Interviewer: The target is a bacterial ATP-dependent DNA ligase family profile domain-containing protein, possibly just one domain of it.

Target sequence: MARKQQARPSGYVLFDVVYEDGTQTSNRKVPATELGGLDGDAPARTIIEDQDQKIAEMSGNRRSRIKSLARAGKAKVKAAS

Starting nanobody, numbered sequentially along the chain: QVQLVESGGGLVQAGGSLRLSCAASGRTSSISVMGWFRQAPGKEREFVAVVDSKYGPTDYAHSVKGRFTISRDNAKNTVYLQMNSLKPEDTAVYYCAVLQRFSPNSSREYWGQGTQVTVSS

Modelled complex:
């Protein structure tokens, strides 16, 4: 077997997104390679906004601004216990 | 340059199903989204469905949600539209479209020639 990760995609981190208008999308893929830098997950917002813009250019249905995003597939941080 | 070839249209009875295909060829790198539009006689072309070619997010026109499913096969640069529970009002020419993005502010749209879908009552 060759080096780990060398023959496989580096993979994605999945995010759930809440928009200012209250709508949501889930399991949004962001390349894992974009997230290892000094800004942590901050690049995910820009990448997901770009995905939304490309969809909207074709659909005509623009998303409102992103209110929040969090990694999917784990228990979400709750505001209250 | 990208060439798009649609297939799968035809005549079907209401309640039936059809699956449309659209194969992209040529310089297919940087295709960012692929989708379907339709145009009935005397009406403006309307959006039907779109899928991100890399990441998977989709969107649908309200009139087709729950009945139509868009999907892709990136190995073949092909997008599909599975159309179930067809109604006479779905009768239209269906067009494949792609958005190809080369840079943050440079993109091009490509359109197929269309395939006729006719739903009889």
């Amino acid at each position: 077997m060759a080096r780990k990760q060398q023959a496989r995609p580096s993979g994605y981190v999945l995010f759930d997104v809440v928009y200012e208008d209250g709508t949501q999308t889930s399991n949004r893929k962001v390349p894992a390679t974009e997230l290892g830098g000094l800004d942590g997950d901050a690049p995910a917002r820009t990448i997901i906004e770009d995905q939304d813009q490309k969809i909207a250019e074709m659909s005509g249905n623009r998303r409102s601004r992103i209110k929040s995003l969090a990694r999917a597939g784990k228990a979400k941080v709750k505001a209250a216990s | 340059q990208v060439q798009l070839v649609e297939s799968g249209g035809g005549l079907v009875q209401a309640g039936g199903s059809l699956r449309l295909s659209c194969a992209a060829s040529g310089r297919t790198s940087s295709i960012s989204v692929m989708g379907w539009f339709r145009q009935a006689p005397g009406k403006e072309r309307e959006f039907v469905a779109v899928v991100d070619s890399k990441y998977g997010p989709t969107d649908y026109a309200h009139s087709v949600k729950g009945r139509f499913t868009i999907s892709r096969d990136n190995a073949k640069n092909t997008v599909y539209l599975q159309m179930n529970s067809l109604k006479p009002e779905d009768t239209a020419v269906y067009y494949c479209a792609v958005l190809q993005r080369f840079s943050p502010n440079s993109s091009r749209e490509y359109w197929g020639q269309g395939t006729q879908v006719t739903v009889s009552s």

Designer: All structures and binding outcomes here are predicted from models of the complex, not measured.

Interviewer: The first variant is Gly35→Ile, in the binder's CDR1. The glycine only grazes target Met58. What happens?

Designer: It ranks lower than the starting design, which remains the template. No reliable binding pose emerges, so I can only infer that a branched side chain needs room that glycine leaves free near the methionine.

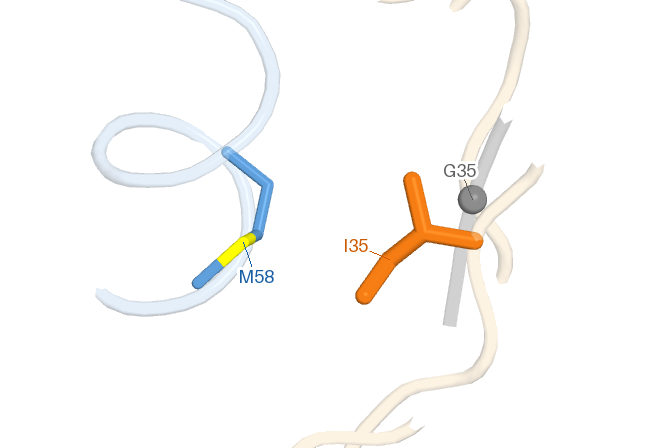
Gly35→Ile near target Met58, with the old side chain in gray, the new one in orange and target residues in blue. The close-ups each come from a single predicted structure, whose polar contacts are dashed; the discussion ignores those that don't recur across predictions.

Interviewer: What about Val33→Tyr, also in CDR1? The valine rests against Lys54 and Met58 on a target helix.

Designer: Predicted binding is far weaker, and the model cannot place the binder with confidence. A compact valine probably fits against that helix where a long aromatic side chain does not.

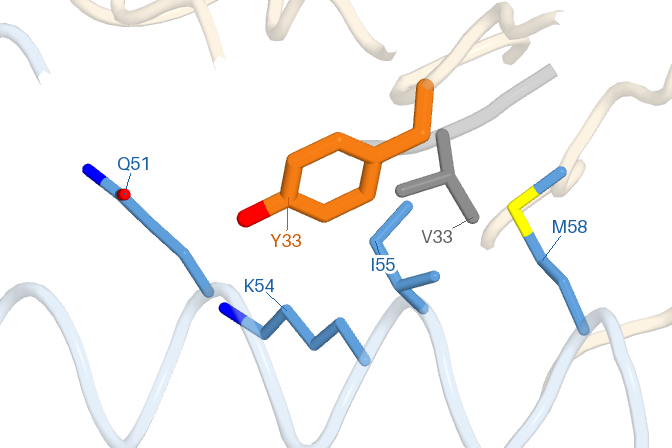
Val33→Tyr with target Gln51, Lys54, Ile55 and Met58.

Interviewer: Next is Tyr55→Phe + Pro57→Glu, in CDR2. The tyrosine lies against target Tyr12, Lys29, Pro31 and Gln51, and the proline against target Arg28.

Designer: Computed binding goes up, and this becomes the template. Phe55 keeps the tyrosine's partners, while binder Glu57 forms salt bridges with target Arg28 and Arg63, despite lying near the target's negative Asp52. Binder Thr58 gains a backbone hydrogen bond to Arg63, and binder Arg72 is no longer close to the like charge of target Lys29. The salt bridges are a plausible explanation, but the two replacements arrive together, so neither can take the credit alone.

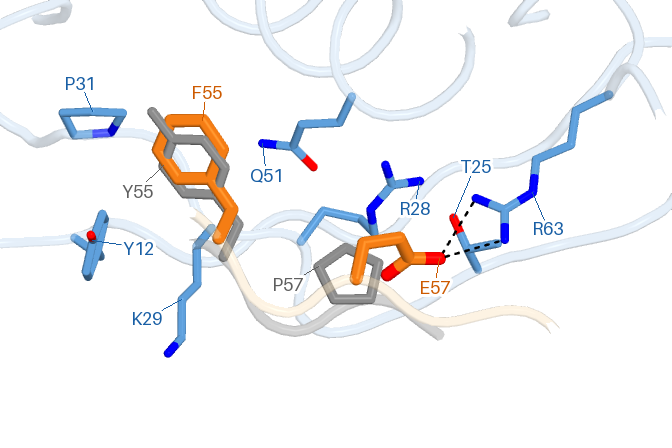
Tyr55→Phe + Pro57→Glu with target Tyr12, Arg28, Lys29, Pro31, Gln51 and Arg63.

Interviewer: Then Glu57→His replaces the binder glutamate that pairs with those arginines.

Designer: That is predicted to bind worse. Histidine touches target Thr25 and Arg28, but the salt bridges disappear, along with the hydrogen bond from binder Thr58 to target Arg63. A mostly neutral ring seems a poor substitute for a negative charge here, so glutamate stays.

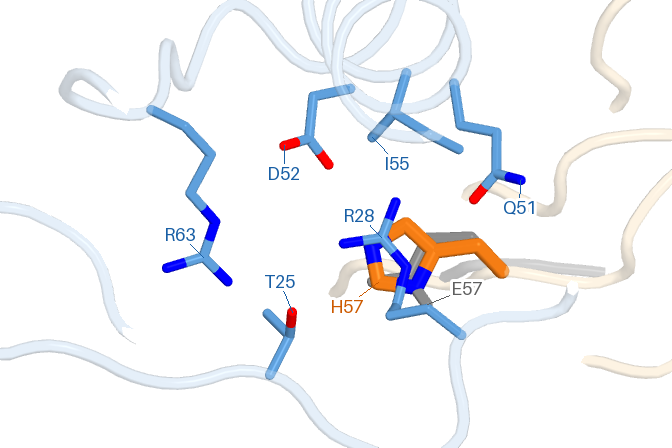
Glu57→His with target Thr25, Arg28 and Arg63.

Interviewer: And Phe55→Leu, where the binder's ring meets target Tyr12, Lys29, Pro31 and Gln51?

Designer: Predicted binding is essentially unchanged, and the template keeps phenylalanine. Leucine reaches the same residues, which suggests that this patch accepts nonpolar bulk without needing an aromatic ring.

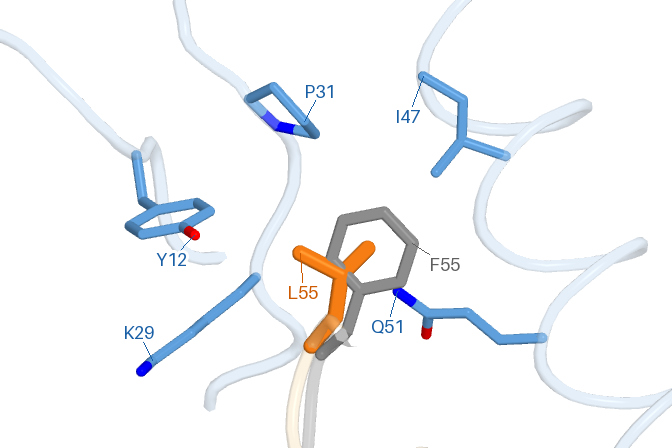
Phe55→Leu with target Tyr12, Lys29, Pro31 and Gln51.

Interviewer: Still in CDR2, we have Asp52→Leu. The binder's aspartate makes only glancing contact with target Lys54 and Ile55.

Designer: This variant ranks higher and takes over as the template. Leucine settles against target Gln51, Lys54 and Ile55. Nearby, binder Glu57 now touches Ile55, and binder Asp59 gains a salt bridge to target Arg63. A lysine neighbor might seem to favor an acid, but the aspartate made no salt bridge with it. Leucine probably does better by covering the isoleucine and the nonpolar stem of the lysine.

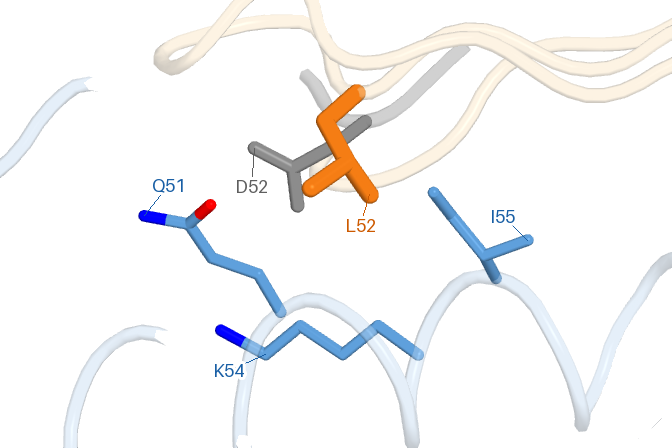
Asp52→Leu with target Gln51, Lys54 and Ile55.

Interviewer: In CDR3, binder Arg101 forms a salt bridge with the target's own Glu57. How does Arg101→Trp fare?

Designer: Computed binding goes down sharply, with no trustworthy pose. Tryptophan removes the positive charge and adds a rigid, bulky ring, and either could be responsible. Arginine is kept.

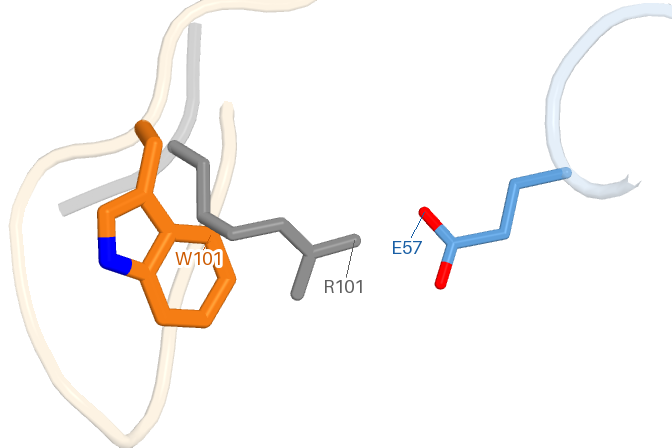
Arg101→Trp near target Glu57, with the variant laid onto the earlier design's pose.

Interviewer: Back in CDR2 comes Glu57→Trp. The binder's glutamate currently touches target Ile55 and pairs with Arg28 and Arg63.

Designer: It ranks far lower. Tryptophan lies against target Thr25, Arg28 and Ile55, and binder Lys54 gains a backbone hydrogen bond to target Tyr12. But the glutamate's salt bridges vanish, and binder Thr58 and Asp59 lose their bonds to Arg63 too. Ring packing apparently cannot make up for that polar network.

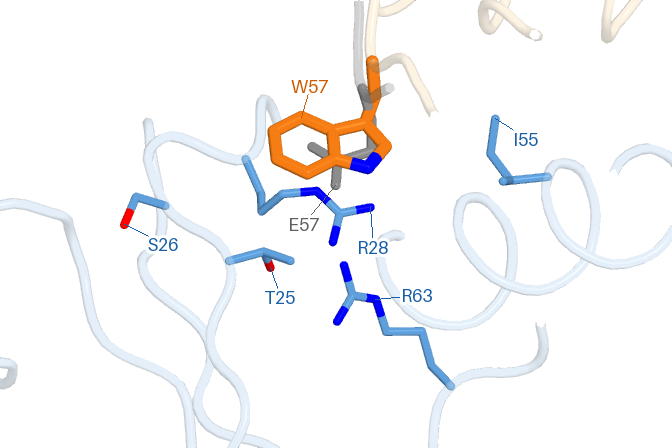
Glu57→Trp with target Thr25, Arg28, Ile55 and Arg63.

Interviewer: What does Leu52→Gly do? That leucine sits against target Gln51, Lys54 and Ile55.

Designer: The variant is predicted to bind much worse. Glycine hardly reaches Ile55, and its neighbors shift: binder Val33 picks up Ile55, while binder Glu57 meets target Gln51, loses its salt bridge to Arg28 and no longer rests against either arginine. I infer that leucine both fills space and helps position the loop.

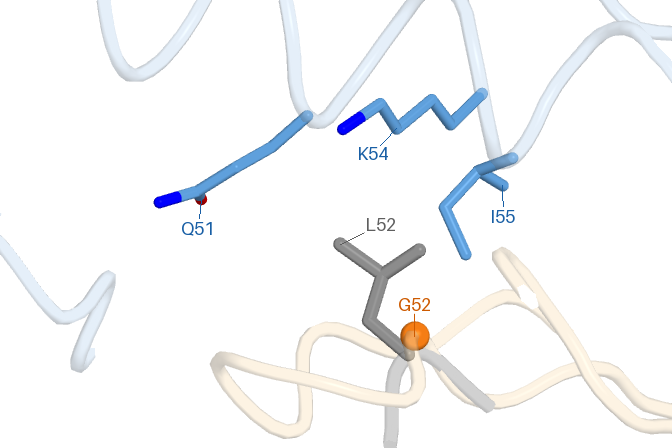
Leu52→Gly with target Gln51, Lys54 and Ile55.

Interviewer: Now take Leu52→Phe + Leu99→Phe. Leu52 has those same helix contacts, while Leu99, in CDR3, just brushes target Glu57 and Met58.

Designer: Predicted binding is much weaker, and the pose is too uncertain to read contacts from. The rings may crowd the helix, though I cannot say which replacement matters more. Both leucines remain.

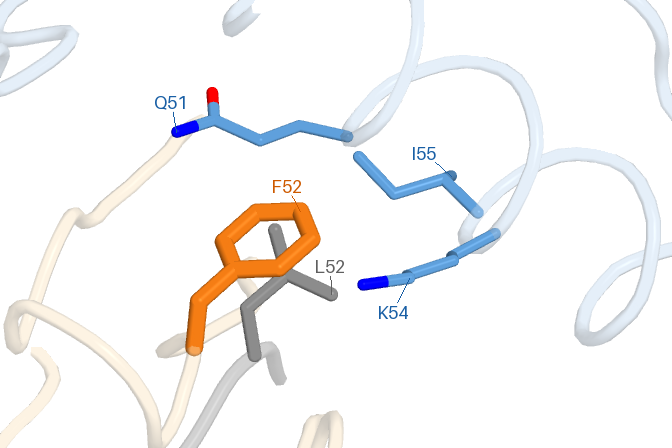
Leu52→Phe with target Gln51, Lys54 and Ile55.

Interviewer: How about Ala97→Leu in CDR3? The alanine is at the edge of contact with target Met58.

Designer: That ranks far below the template. Leucine does reach Met58, but binder Val33 loses its contact with target Lys54. The added bulk may nudge the helix out of its seat, so gaining a contact need not improve the fit.

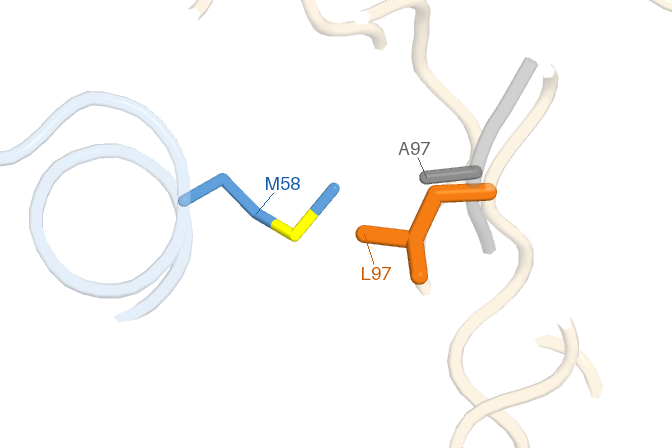
Ala97→Leu beside target Met58.

Interviewer: Next, Val33→Ile + Gly35→Asp. The binder's valine touches target Lys54 and Met58, and its glycine skims Met58.

Designer: Computed binding drops steeply, and no dependable pose is found. Both side chains grow, and aspartate would bring a charge next to a nonpolar methionine. Crowding would fit the earlier variants at these positions, but this pair cannot tell us whether isoleucine alone is tolerated.

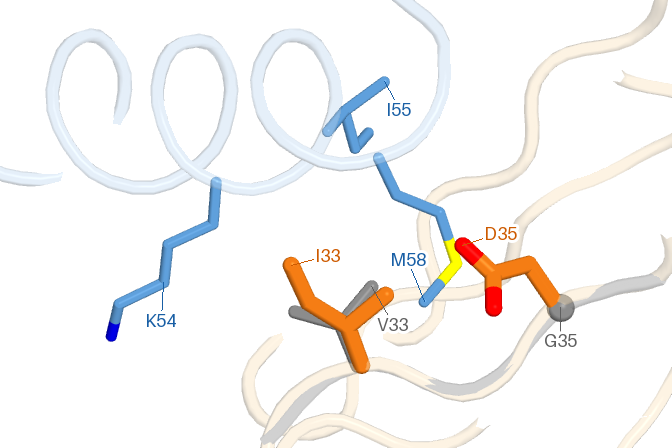
Val33→Ile + Gly35→Asp near target Lys54, Ile55 and Met58, with the variant laid onto the earlier design's pose.

Interviewer: Binder Glu109, in CDR3, has no consistent contact with the target. What comes of Glu109→Arg?

Designer: Predicted binding is stronger, making this the new template. Arginine donates a hydrogen bond to the backbone of target Glu57, and binder Ala97 and Leu99 now both sit against target Met58. Its long side chain can reach a backbone oxygen that glutamate cannot donate to, which may draw CDR3 closer. Removing a negative charge near the target's glutamate could also help.

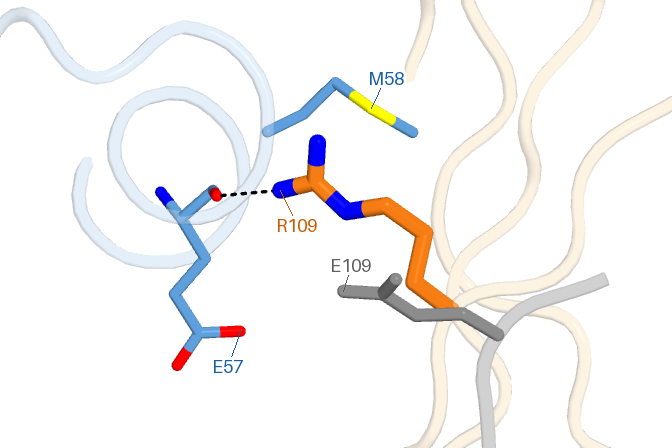
Glu109→Arg with target Glu57 and Met58.

Interviewer: On this template, Ala97 rests against target Met58. What does Ala97→Leu give here?

Designer: Again it is predicted to bind far worse. Leucine keeps the Met58 contact, but binder Leu99 loses touch with target Glu57. On both templates the larger side chain costs another residue a contact, suggesting that space here is tight.

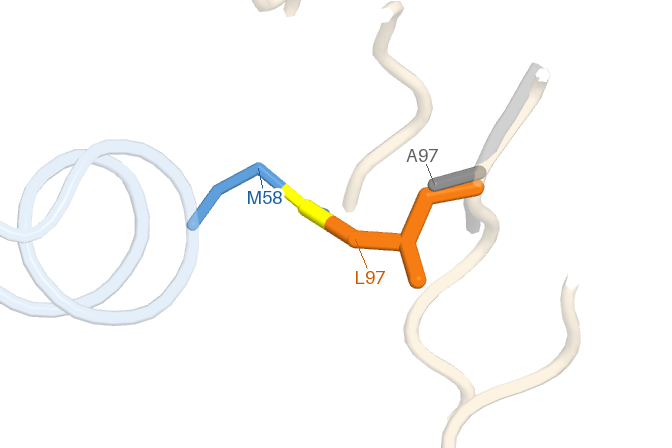
Ala97→Leu beside target Met58.

Interviewer: Then there is Val98→Asp + Arg109→Pro. The binder's valine makes marginal contact with target Met58, and its arginine bonds to the backbone of target Glu57.

Designer: The pair ranks much lower, without a confident placement on the target. Proline cannot supply that hydrogen bond and restricts the backbone, while aspartate puts a charge where a nonpolar residue was. Either might disturb CDR3, and neither is kept.

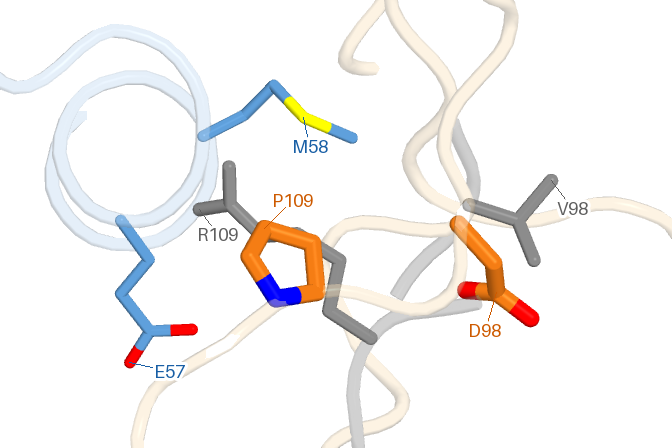
Val98→Asp + Arg109→Pro near target Glu57 and Met58, with the variant laid onto the earlier design's pose.

Interviewer: What about Glu57→Gln in the binder? The glutamate still touches target Ile55 and forms salt bridges with Arg28 and Arg63.

Designer: Computed binding goes down. Glutamine hydrogen-bonds to Arg28 and stays against Ile55, but makes no salt bridges. Binder Thr58 and Asp59 lose their bonds to Arg63, and binder Val50 loses Ile55. Since glutamine has nearly the same shape as glutamate, this is the clearest sign that the charge itself matters.

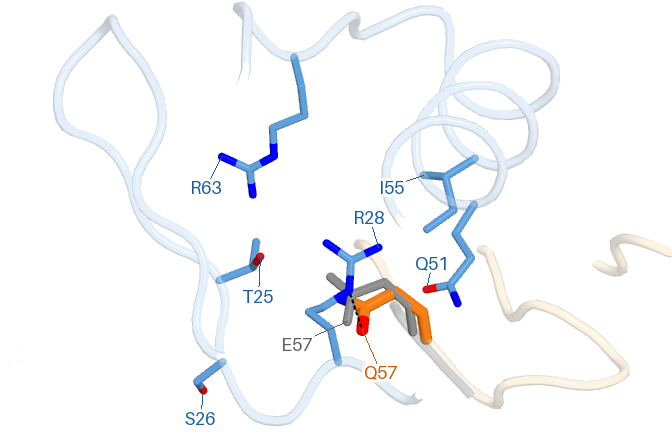
Glu57→Gln with target Arg28, Ile55 and Arg63.

Interviewer: And Leu52→Tyr + Leu99→Phe? Binder Leu52 touches target Gln51, Lys54 and Ile55, and Leu99 touches target Glu57 and Met58.

Designer: Predicted binding is far weaker. Both rings keep the leucines' partners, and binder Ser32 and Phe47 gain contacts with target Lys54 and Met58, respectively. However, binder Phe55 loses target Tyr12 and Gln51, and binder Glu57 no longer lies against Arg63. The extra bulk seems to displace CDR2. Because Leu99→Phe is in both double-ring variants, aromatics at position 52 cannot be blamed on their own.

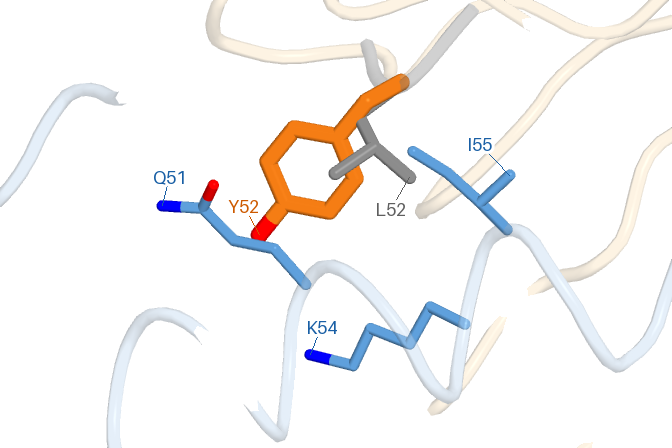
Leu52→Tyr with target Gln51, Lys54 and Ile55.

Interviewer: Which design comes out best overall?

Designer: The one carrying Asp52→Leu + Tyr55→Phe + Pro57→Glu + Glu109→Arg. It ranks far higher than the starting nanobody, and its predicted interface is confident.

Final sequence: QVQLVESGGGLVQAGGSLRLSCAASGRTSSISVMGWFRQAPGKEREFVAVVLSKFGETDYAHSVKGRFTISRDNAKNTVYLQMNSLKPEDTAVYYCAVLQRFSPNSSRRYWGQGTQVTVSS

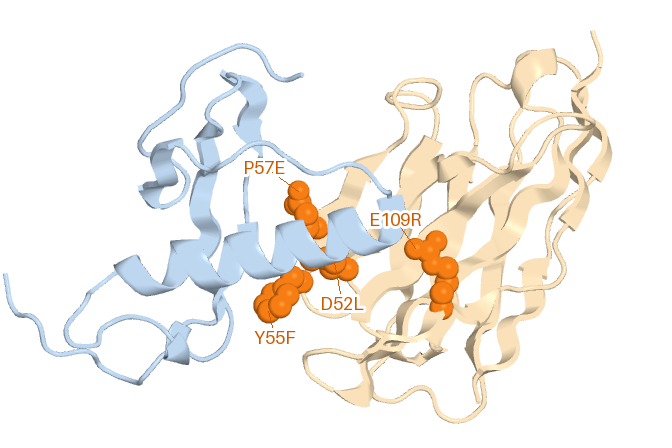
The final complex, with the target in pale blue, the binder in pale orange and the side chains that differ from the start as orange spheres.

Interviewer: So what does this target want from a binder?

Designer: The predictions favor a snug nonpolar surface against the target helix bearing Lys54, Ile55 and Met58. Binder Val33, Val50, Leu52, Ala97 and Leu99 provide it, with framework Phe37 and Phe47 meeting target Met58 and Ser59. Position 52 does best with leucine among the residues tried, while position 55 takes phenylalanine or leucine against the target's Tyr12, Lys29 and Pro31.

Around that core, they favor a negative charge at binder position 57, facing target Arg28 and Arg63, with binder Thr58 and Asp59 also holding Arg63. In CDR3, they favor arginine at 109 to reach the backbone of target Glu57. Arginine at 101 is preferred to tryptophan, although in the final model it lies near the like charge of target Lys54, so its role is uncertain.

They argue against neutralizing binder position 57, emptying position 52, putting rings at 52 and 99 together, or combining aspartate at 98 with proline at 109. Close to target Met58, the predictions favor keeping binder positions 33, 35 and 97 small.